Substitutions in a nanobody designed against a PUL domain-containing protein

Target, a PUL domain-containing protein: MRDGNLRAAIILLVSSSFLDESHNNVRVAASSLLFNLSLANRKARKDSKPSLSGDDELELAASVVEAISLEEKSAEALHGMLLALGHLVYGTALDGELPDLLQAVGAEDSILAKKSKFPGEKLVTEVGAELLGKGLRKP

Starting nanobody (both chains numbered sequentially, without an antibody scheme): QVQLVESGGGLVQPGRSLRLSCAASGYHFRYSSMAWYRQAPGKQRELVASINILGITKYADSVKGRFTISRDNGKNTVYLQMNSLKPEDTAVYYCNVVARNYWGQGTQVTVSS

Predicted complex (target, then binder):
């Protein structure tokens, strides 16, 4: 795997306006790509291959929490964003600053709000519950 | 507690420039996107410019090419450089922490001959 390509792709996607785009279809496509790239990063980390590190992970996680907070219309886009957040944080809760950052940017409050806003959407409520129960800050 | 304090507003002639500043405290400034909004009398508040966590900027069409948003994470400050000011830029300008509903008190900009 080319870790420079993976890092560049994630940074480019998050730095674009696609996760903030007015058209639902664009946000869904962007969130699906972000989810897939975050999963690839998680696998690279698990395999001890080059992956995102340090400030990049913190900035991208904070950016994904903002995207979650701003998503008011598309449960599908929100699902991809929630999965991406889960993959970004998996396996890092014990080893870094990421849990403290997520608390400071209000990740838990954002996820609770979206679970409440989309109560009939299993894609949101189940992934949201898993993040709150296991993924963000459970010792 | 979060504080956002805008400054740099004033009365200027058309065609002149102003630089607004927003000093922020009480939260992780570096890990939040920041925005400038403005509200003219009798109008709704509108987005003027934003700068995300990664430094990428967006602008309202009415200000593109004239206004520049920037940030200094070392000083917890976001700026709005406003060039070629027009009477229609007259408004109270507010800084805002994106997605967190934190707002400053605003600074008045008046462009009049």
């Amino acid at each position: 795997m080319r870790d420079g390509n993976l890092r560049a792709a994630i940074i480019l996607l998050v730095s674009s306006s696609f996760l903030d785009e007015s058209h639902n279809n664009v946000r869904v496509a962007a969130s699906s790509l972000l989810f897939n790239l975050s999963l690839a990063n998680r696998k690279a980390r698990k395999d001890s291959k080059p992956s995102l590190s340090g400030d990049d992970e913190l900035e991208l996680a904070a950016s994904v929490v903002e995207a979650i907070s701003l998503e008011e219309k598309s449960a599908e886009a929100l699902h991809g964003m929630l999965l991406a957040l889960g993959h970004l944080v998996y396996g890092t809760a014990l080893d870094g600053e990421l849990p403290d950052l997520l608390q400071a940017v209000g990740a838990e409050d954002s996820i609770l709000a979206k679970k409440s806003k989309f109560p009939g959407e299993k894609l949101v409520t189940e992934v949201g519950a898993e993040l709150l129960g296991k993924g963000l800050r459970k010792p | 507690q979060v504080q956002l304090v805008e400054s740099g507003g004033g009365l200027v002639q058309p065609g002149r420039s102003l630089r607004l500043s927003c000093a922020a405290s009480g939260y992780h400034f570096r890990y939040s996107s920041m925005a400038w909004y403005r509200q003219a009398p009798g109008k709704q508040r509108e987005l003027v410019a934003s700068i995300n966590i990664l430094g990428i900027t967006k602008y309202a069409d009415s200000v593109k090419g004239r206004f520049t948003i920037s940030r200094d994470n070392g000083k917890n400050t976001v700026y709005l450089q406003m060039n070629s000011l027009k009477p229609e830029d007259t408004a109270v300008y507010y800084c805002n922490v994106v997605a967190r509903n934190y707002w400053g008190q605003g600074t008045q900009v008046t462009v009049s001959s």

All structures and effects on binding reported here were computed, and none was measured.

1. The binder with S33H/L54I was predicted to underperform the starting design, the first template, by a wide margin. In CDR1, Ser33 had hydrogen-bonded to target Glu66 through both backbone and side chain; histidine kept side-chain bonding, lost the backbone bond and reached target Phe18. In CDR2, residue 54 left target Glu59 for Ile11 and Val14. The binder shifted, gaining contacts around target Phe18 but losing CDR3 packing on target Leu70, apparently a poor exchange.

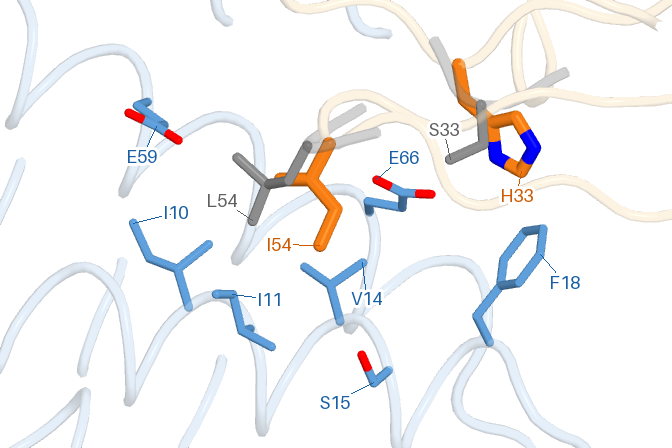
S33H/L54I with target Ile11, Val14, Phe18, Glu59 and Glu66, showing old side chains in gray, new ones in orange and target residues in blue. In every panel, a dashed line is a polar contact in that particular model; some don't hold up in repeat predictions, and the text doesn't count them.

2. When L54G/I56N was introduced into the template, predicted binding declined sharply. In CDR2, Leu54 had packed against target Glu59, and Ile56 had grazed target Ser15. The variant could not be placed reliably, perhaps because it gave up two hydrophobic side chains and made the loop more flexible.

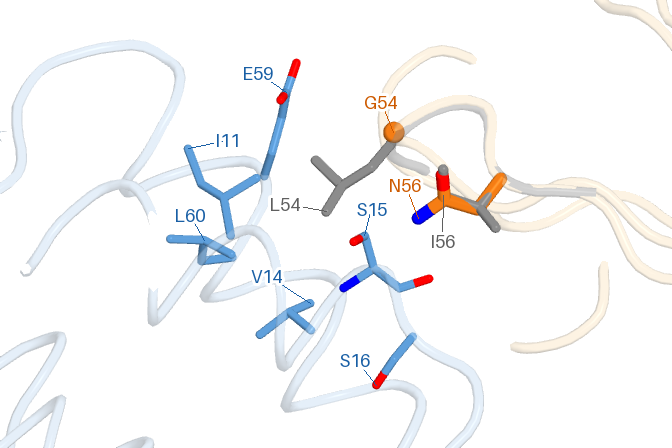
L54G/I56N overlaid on the template's pose, with target Ser15 and Glu59.

3. Here Y31L/R100K greatly lowered predicted binding. Tyr31 of CDR1 had rested on target Leu58, Glu59 and Leu101, while Arg100 of CDR3 had hydrogen-bonded to the backbone of target Ala104. No dependable model emerged. Although hydrophobicity and charge were conserved, the broad ring or the guanidinium group may have mattered.

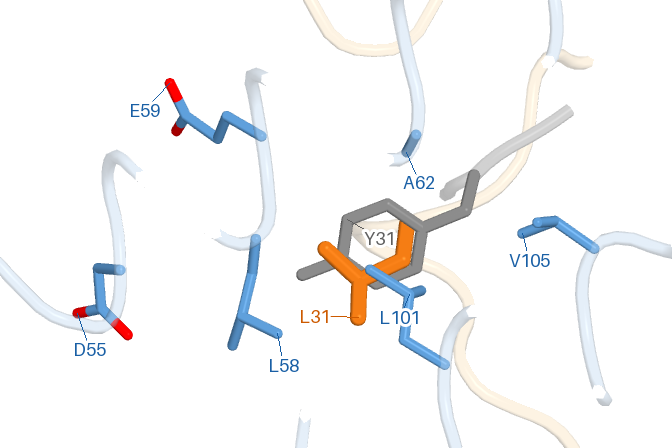
Y31L with target Leu58, Glu59 and Leu101.

4. The binder with S32D/A99I fell far short of the template in the prediction, and its placement was uncertain. Ser32 of CDR1 had lain at the edge of target Glu66, so aspartate risked charge repulsion. Ala99 of CDR3 had packed on target Leu70, where a branched isoleucine may not have fitted.

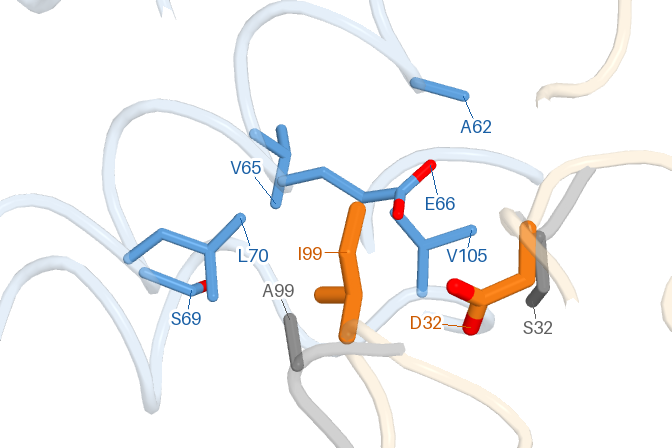
S32D/A99I overlaid on the template's pose, with target Glu66 and Leu70.

5. With S33R/K58S in the template, computed binding dropped steeply, and no convincing complex formed. Lys58 of CDR2 had only brushed target Ser17. Arginine at 33 offered a charge complementary to target Glu66, but was possibly too long for the place where serine had hydrogen-bonded.

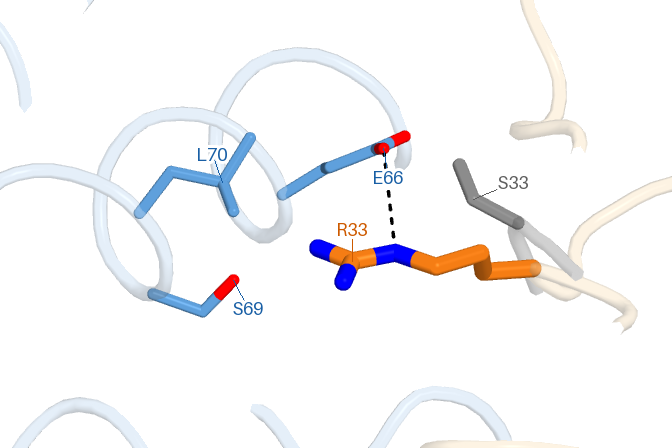
S33R with target Glu66, Ser69 and Leu70.

6. Here N52Y/L54Y raised predicted binding. Asn52 of CDR2 had scarcely reached target Val14 and Ser15, whereas Tyr52 packed on target Leu19. Leu54 had packed only on target Glu59; Tyr54 added the helical residues Ile11, Ser15 and Ser63 and hydrogen-bonded to the backbone of Glu59 and Leu60. Binder Ile56 also gained packing on target Ser16 and Leu19, and binder Lys58 bonded to the Leu19 backbone. The larger rings probably filled unused space, and this design became the template.

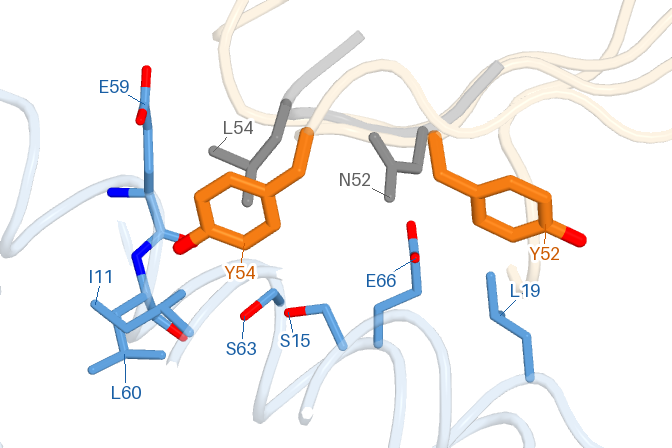
N52Y/L54Y with target Ile11, Ser15, Leu19, Glu59, Leu60 and Ser63.

7. The binder with R30Y/V98K was predicted to bind far more weakly than the new template and had no trustworthy pose. Arg30 of CDR1 had formed salt bridges with target Asp55 and Glu59, which neutral tyrosine could not replace. Val98 of CDR3 had packed on target Glu66 and Leu70, and lysine may have suited the leucine poorly.

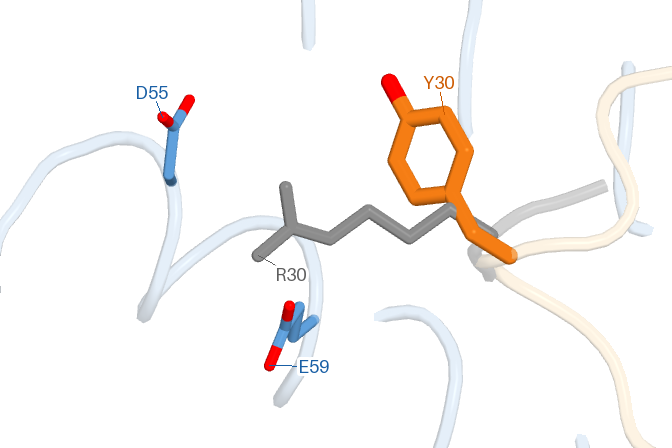
R30Y with target Asp55 and Glu59.

8. When Y52R/I56F entered the template, predicted binding declined. Residue 52 traded packing on target Leu19 for salt bridges with Asp20 and Glu66. Ile56 had covered target Leu12, Ser15, Ser16 and Leu19, but phenylalanine met only Ser15 and Ser17. Binder Lys58 also lost its backbone partner. The new ion pairs seemingly did not repay the release of target Leu19.

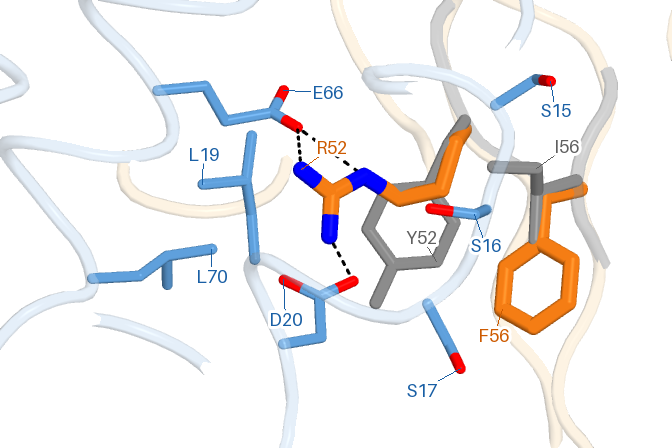
Y52R/I56F with target Ser15, Ser17, Leu19, Asp20 and Glu66.

9. Here I53R/V98K lowered computed binding. Ile53 of CDR2 had packed on target Glu59, Ala62 and Ser63; arginine stayed there, adding a salt bridge to Glu59 and a hydrogen bond to Ser63. Lys98 lost valine's packing on target Glu66 and Leu70 and merely skimmed Val105. The binder shifted, and its Arg30 lost the bridge to Glu59, suggesting that one ion pair had simply replaced another.

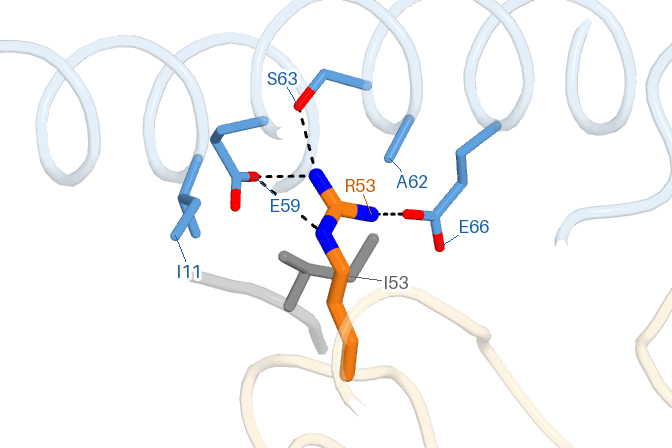
I53R with target Glu59, Ala62 and Ser63.

10. The binder with Y31H/R100V was predicted to trail the template badly and could not be positioned with confidence. Tyr31 had hydrogen-bonded to target Asp55 while packing on Leu58, Glu59 and Leu101, a span perhaps too great for histidine. Valine had no polar side chain to reproduce the bonds from Arg100 to the backbone of target Ala104 and Val105.

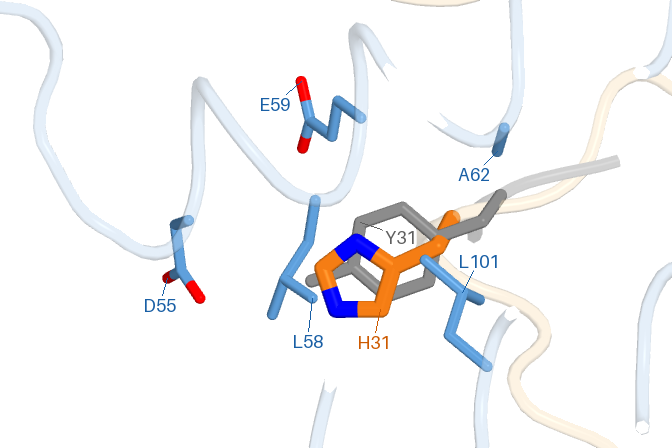
Y31H with target Asp55, Leu58, Glu59 and Leu101.

11. On introduction of Y31H/Y52S, predicted binding fell heavily, leaving the pose unresolved. Both substitutions replaced a tyrosine with something smaller and more polar, plausibly reducing coverage of target Leu58 and Leu101 by residue 31 and of target Leu19 by residue 52.

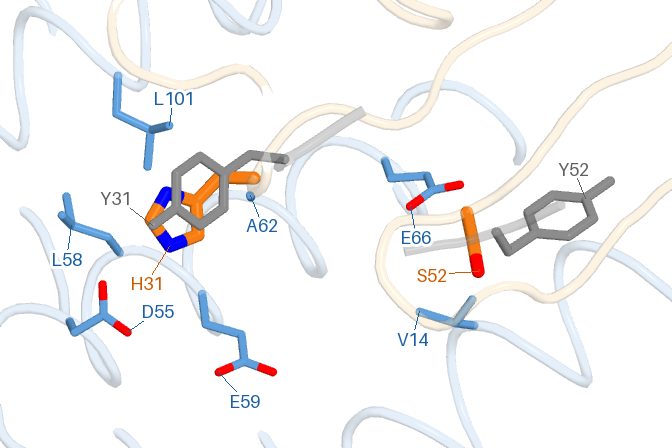
Y31H/Y52S with target Asp55, Leu58, Glu59, Glu66 and Leu101.

12. Here R30Y/K58I greatly reduced modelled binding, and no reliable arrangement was found. The design removed the charge that paired with target Asp55 and Glu59, along with the amine that bonded to the backbone of target Leu19. Two positive charges were thus lost opposite an acidic surface, a likely cost.

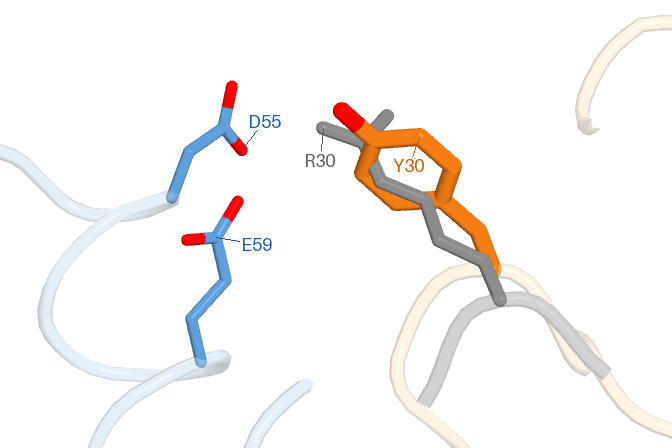
R30Y with target Asp55 and Glu59.

13. The binder with Y31V/Y54S was predicted to perform much worse than the template, with no well-defined pose. The two tyrosines had both packed on target Glu59, Tyr31 extending to target Leu101 and Tyr54 to target Ile11. Valine and serine were probably too short to cover these surfaces.

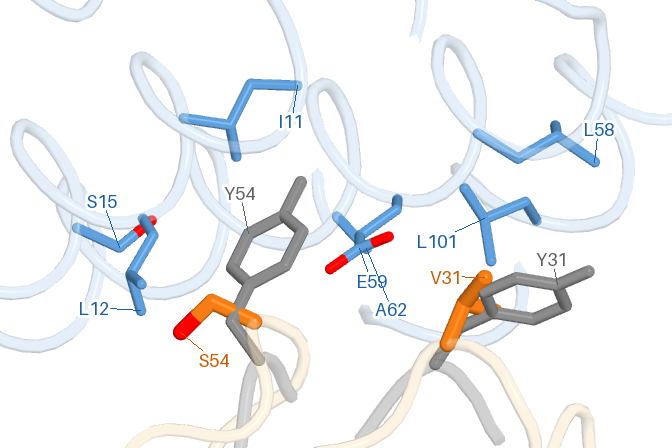
Y31V/Y54S with target Ile11, Leu58, Glu59 and Leu101.

14. When S32D/Y54F was placed in the template, predicted binding declined steeply. Unlike serine, Asp32 set a negative charge close to target Glu66. Phe54 packed on target Ile11, Glu59 and Leu60 but lacked tyrosine's hydrogen bonds to the backbone, and binder Ile56 lost target Ser16 and Leu19. Repulsion, the missing hydroxyl or both could have been responsible.

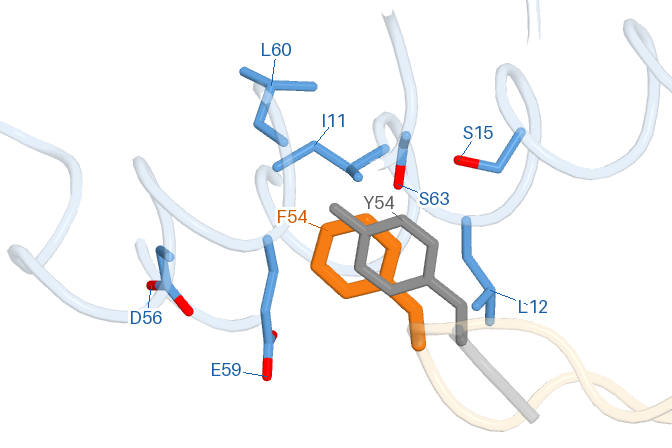
Y54F with target Ile11, Ser15, Glu59 and Leu60.

15. Here Y52N/A99G increased predicted binding. The restored Asn52 gave up tyrosine's packing on target Leu19 and hydrogen-bonded to target Ser15, while Gly99 barely reached the target Leu70 on which alanine had packed. The binder shifted: its Val98 reached target Leu19, framework Leu47 met target Asp20, and Tyr31 gained target Ala62, although Arg30 and Tyr31 lost their bonds to target Asp55. Smaller residues may have allowed a better overall fit, though the contacts alone did not clearly explain the gain. This design became the template.

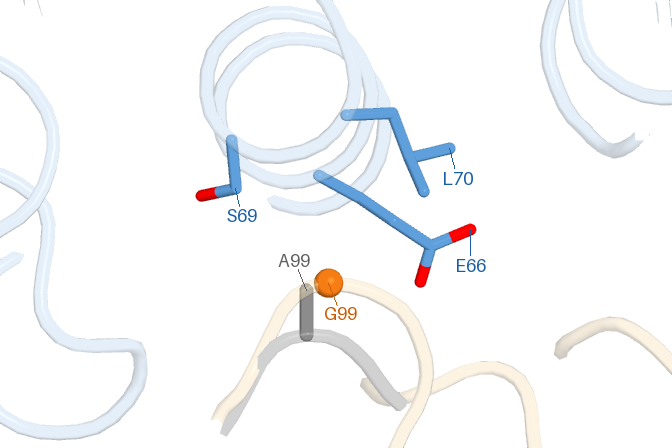
A99G with target Glu66, Ser69 and Leu70.

16. The binder with I53P/K58N was predicted to lag far behind this template, and its position was indeterminate. Ile53 had packed on target Glu59, and proline may have distorted CDR2. Asparagine was possibly too short to keep the bond from Lys58 to the backbone of target Leu19.

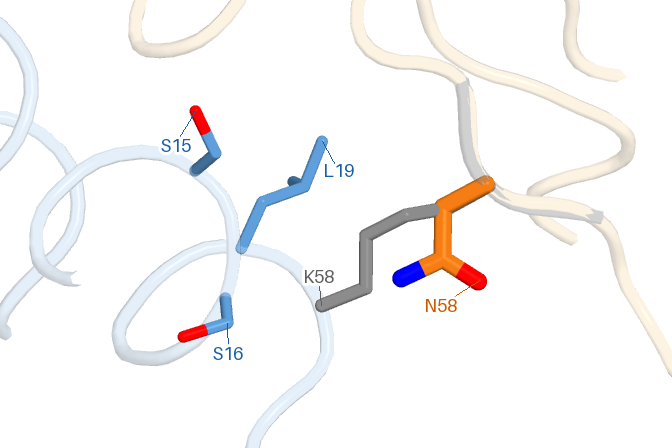
K58N overlaid on the template's pose, with target Ser15, Ser16 and Leu19.

17. With Y27V/R100N added to the template, computed binding weakened greatly, and no credible pose remained. Tyr27 of CDR1 had made only glancing contact with target Ala104, but might have supported its own loop. Asparagine probably lacked the reach with which Arg100 had bonded to the backbone of target Val105.

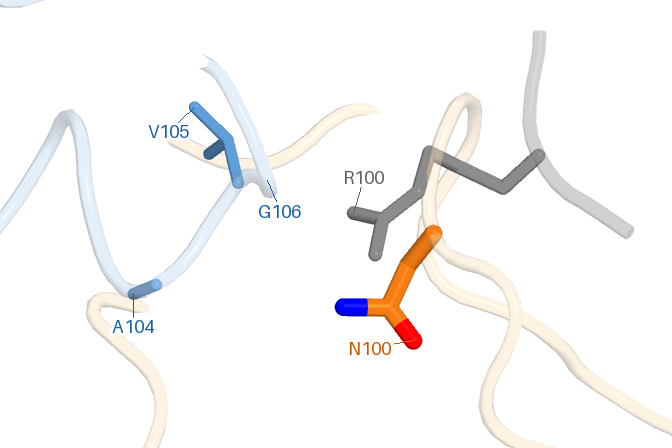
R100N with target Ala104, Val105 and Gly106.

Design 15 was the best overall. It differed from the start only by L54Y/A99G, was predicted to bind far better, and had a confidently modelled interface.

Final nanobody: QVQLVESGGGLVQPGRSLRLSCAASGYHFRYSSMAWYRQAPGKQRELVASINIYGITKYADSVKGRFTISRDNGKNTVYLQMNSLKPEDTAVYYCNVVGRNYWGQGTQVTVSS

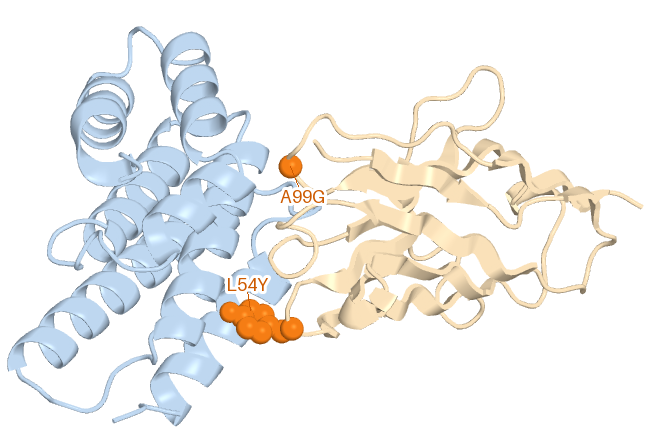
The final complex, with the target in pale blue, the binder in pale orange and the side chains that differ from the start as orange spheres.

Because every design changed two positions, the preferences at single positions remained inferences. The predictions favored a binder with tyrosines at 31 and 54 flanking target Glu59, the first covering target Leu58, Ala62 and Leu101 and the second reaching target Ile11. Among the target's acidic residues, Glu59 was suited by a salt bridge from Arg30, and Glu66 by hydrogen bonds from a small Ser33. Long, basic Lys58 and Arg100 bonded to the target backbone at Leu19 and Val105. Aliphatic Leu47, Ile53, Ile56 and Val98 supplied further packing, notably around target Leu19 and Leu70, and the best fit paired Asn52 with Gly99.

The predictions disfavored designs that shrank either flanking tyrosine, replaced Arg30, Lys58 or Arg100, or put aspartate at 32 beside target Glu66. They also argued against adding positive charge at 33, 52, 53 or 98 at the expense of existing packing or hydrogen bonds, even where new salt bridges formed.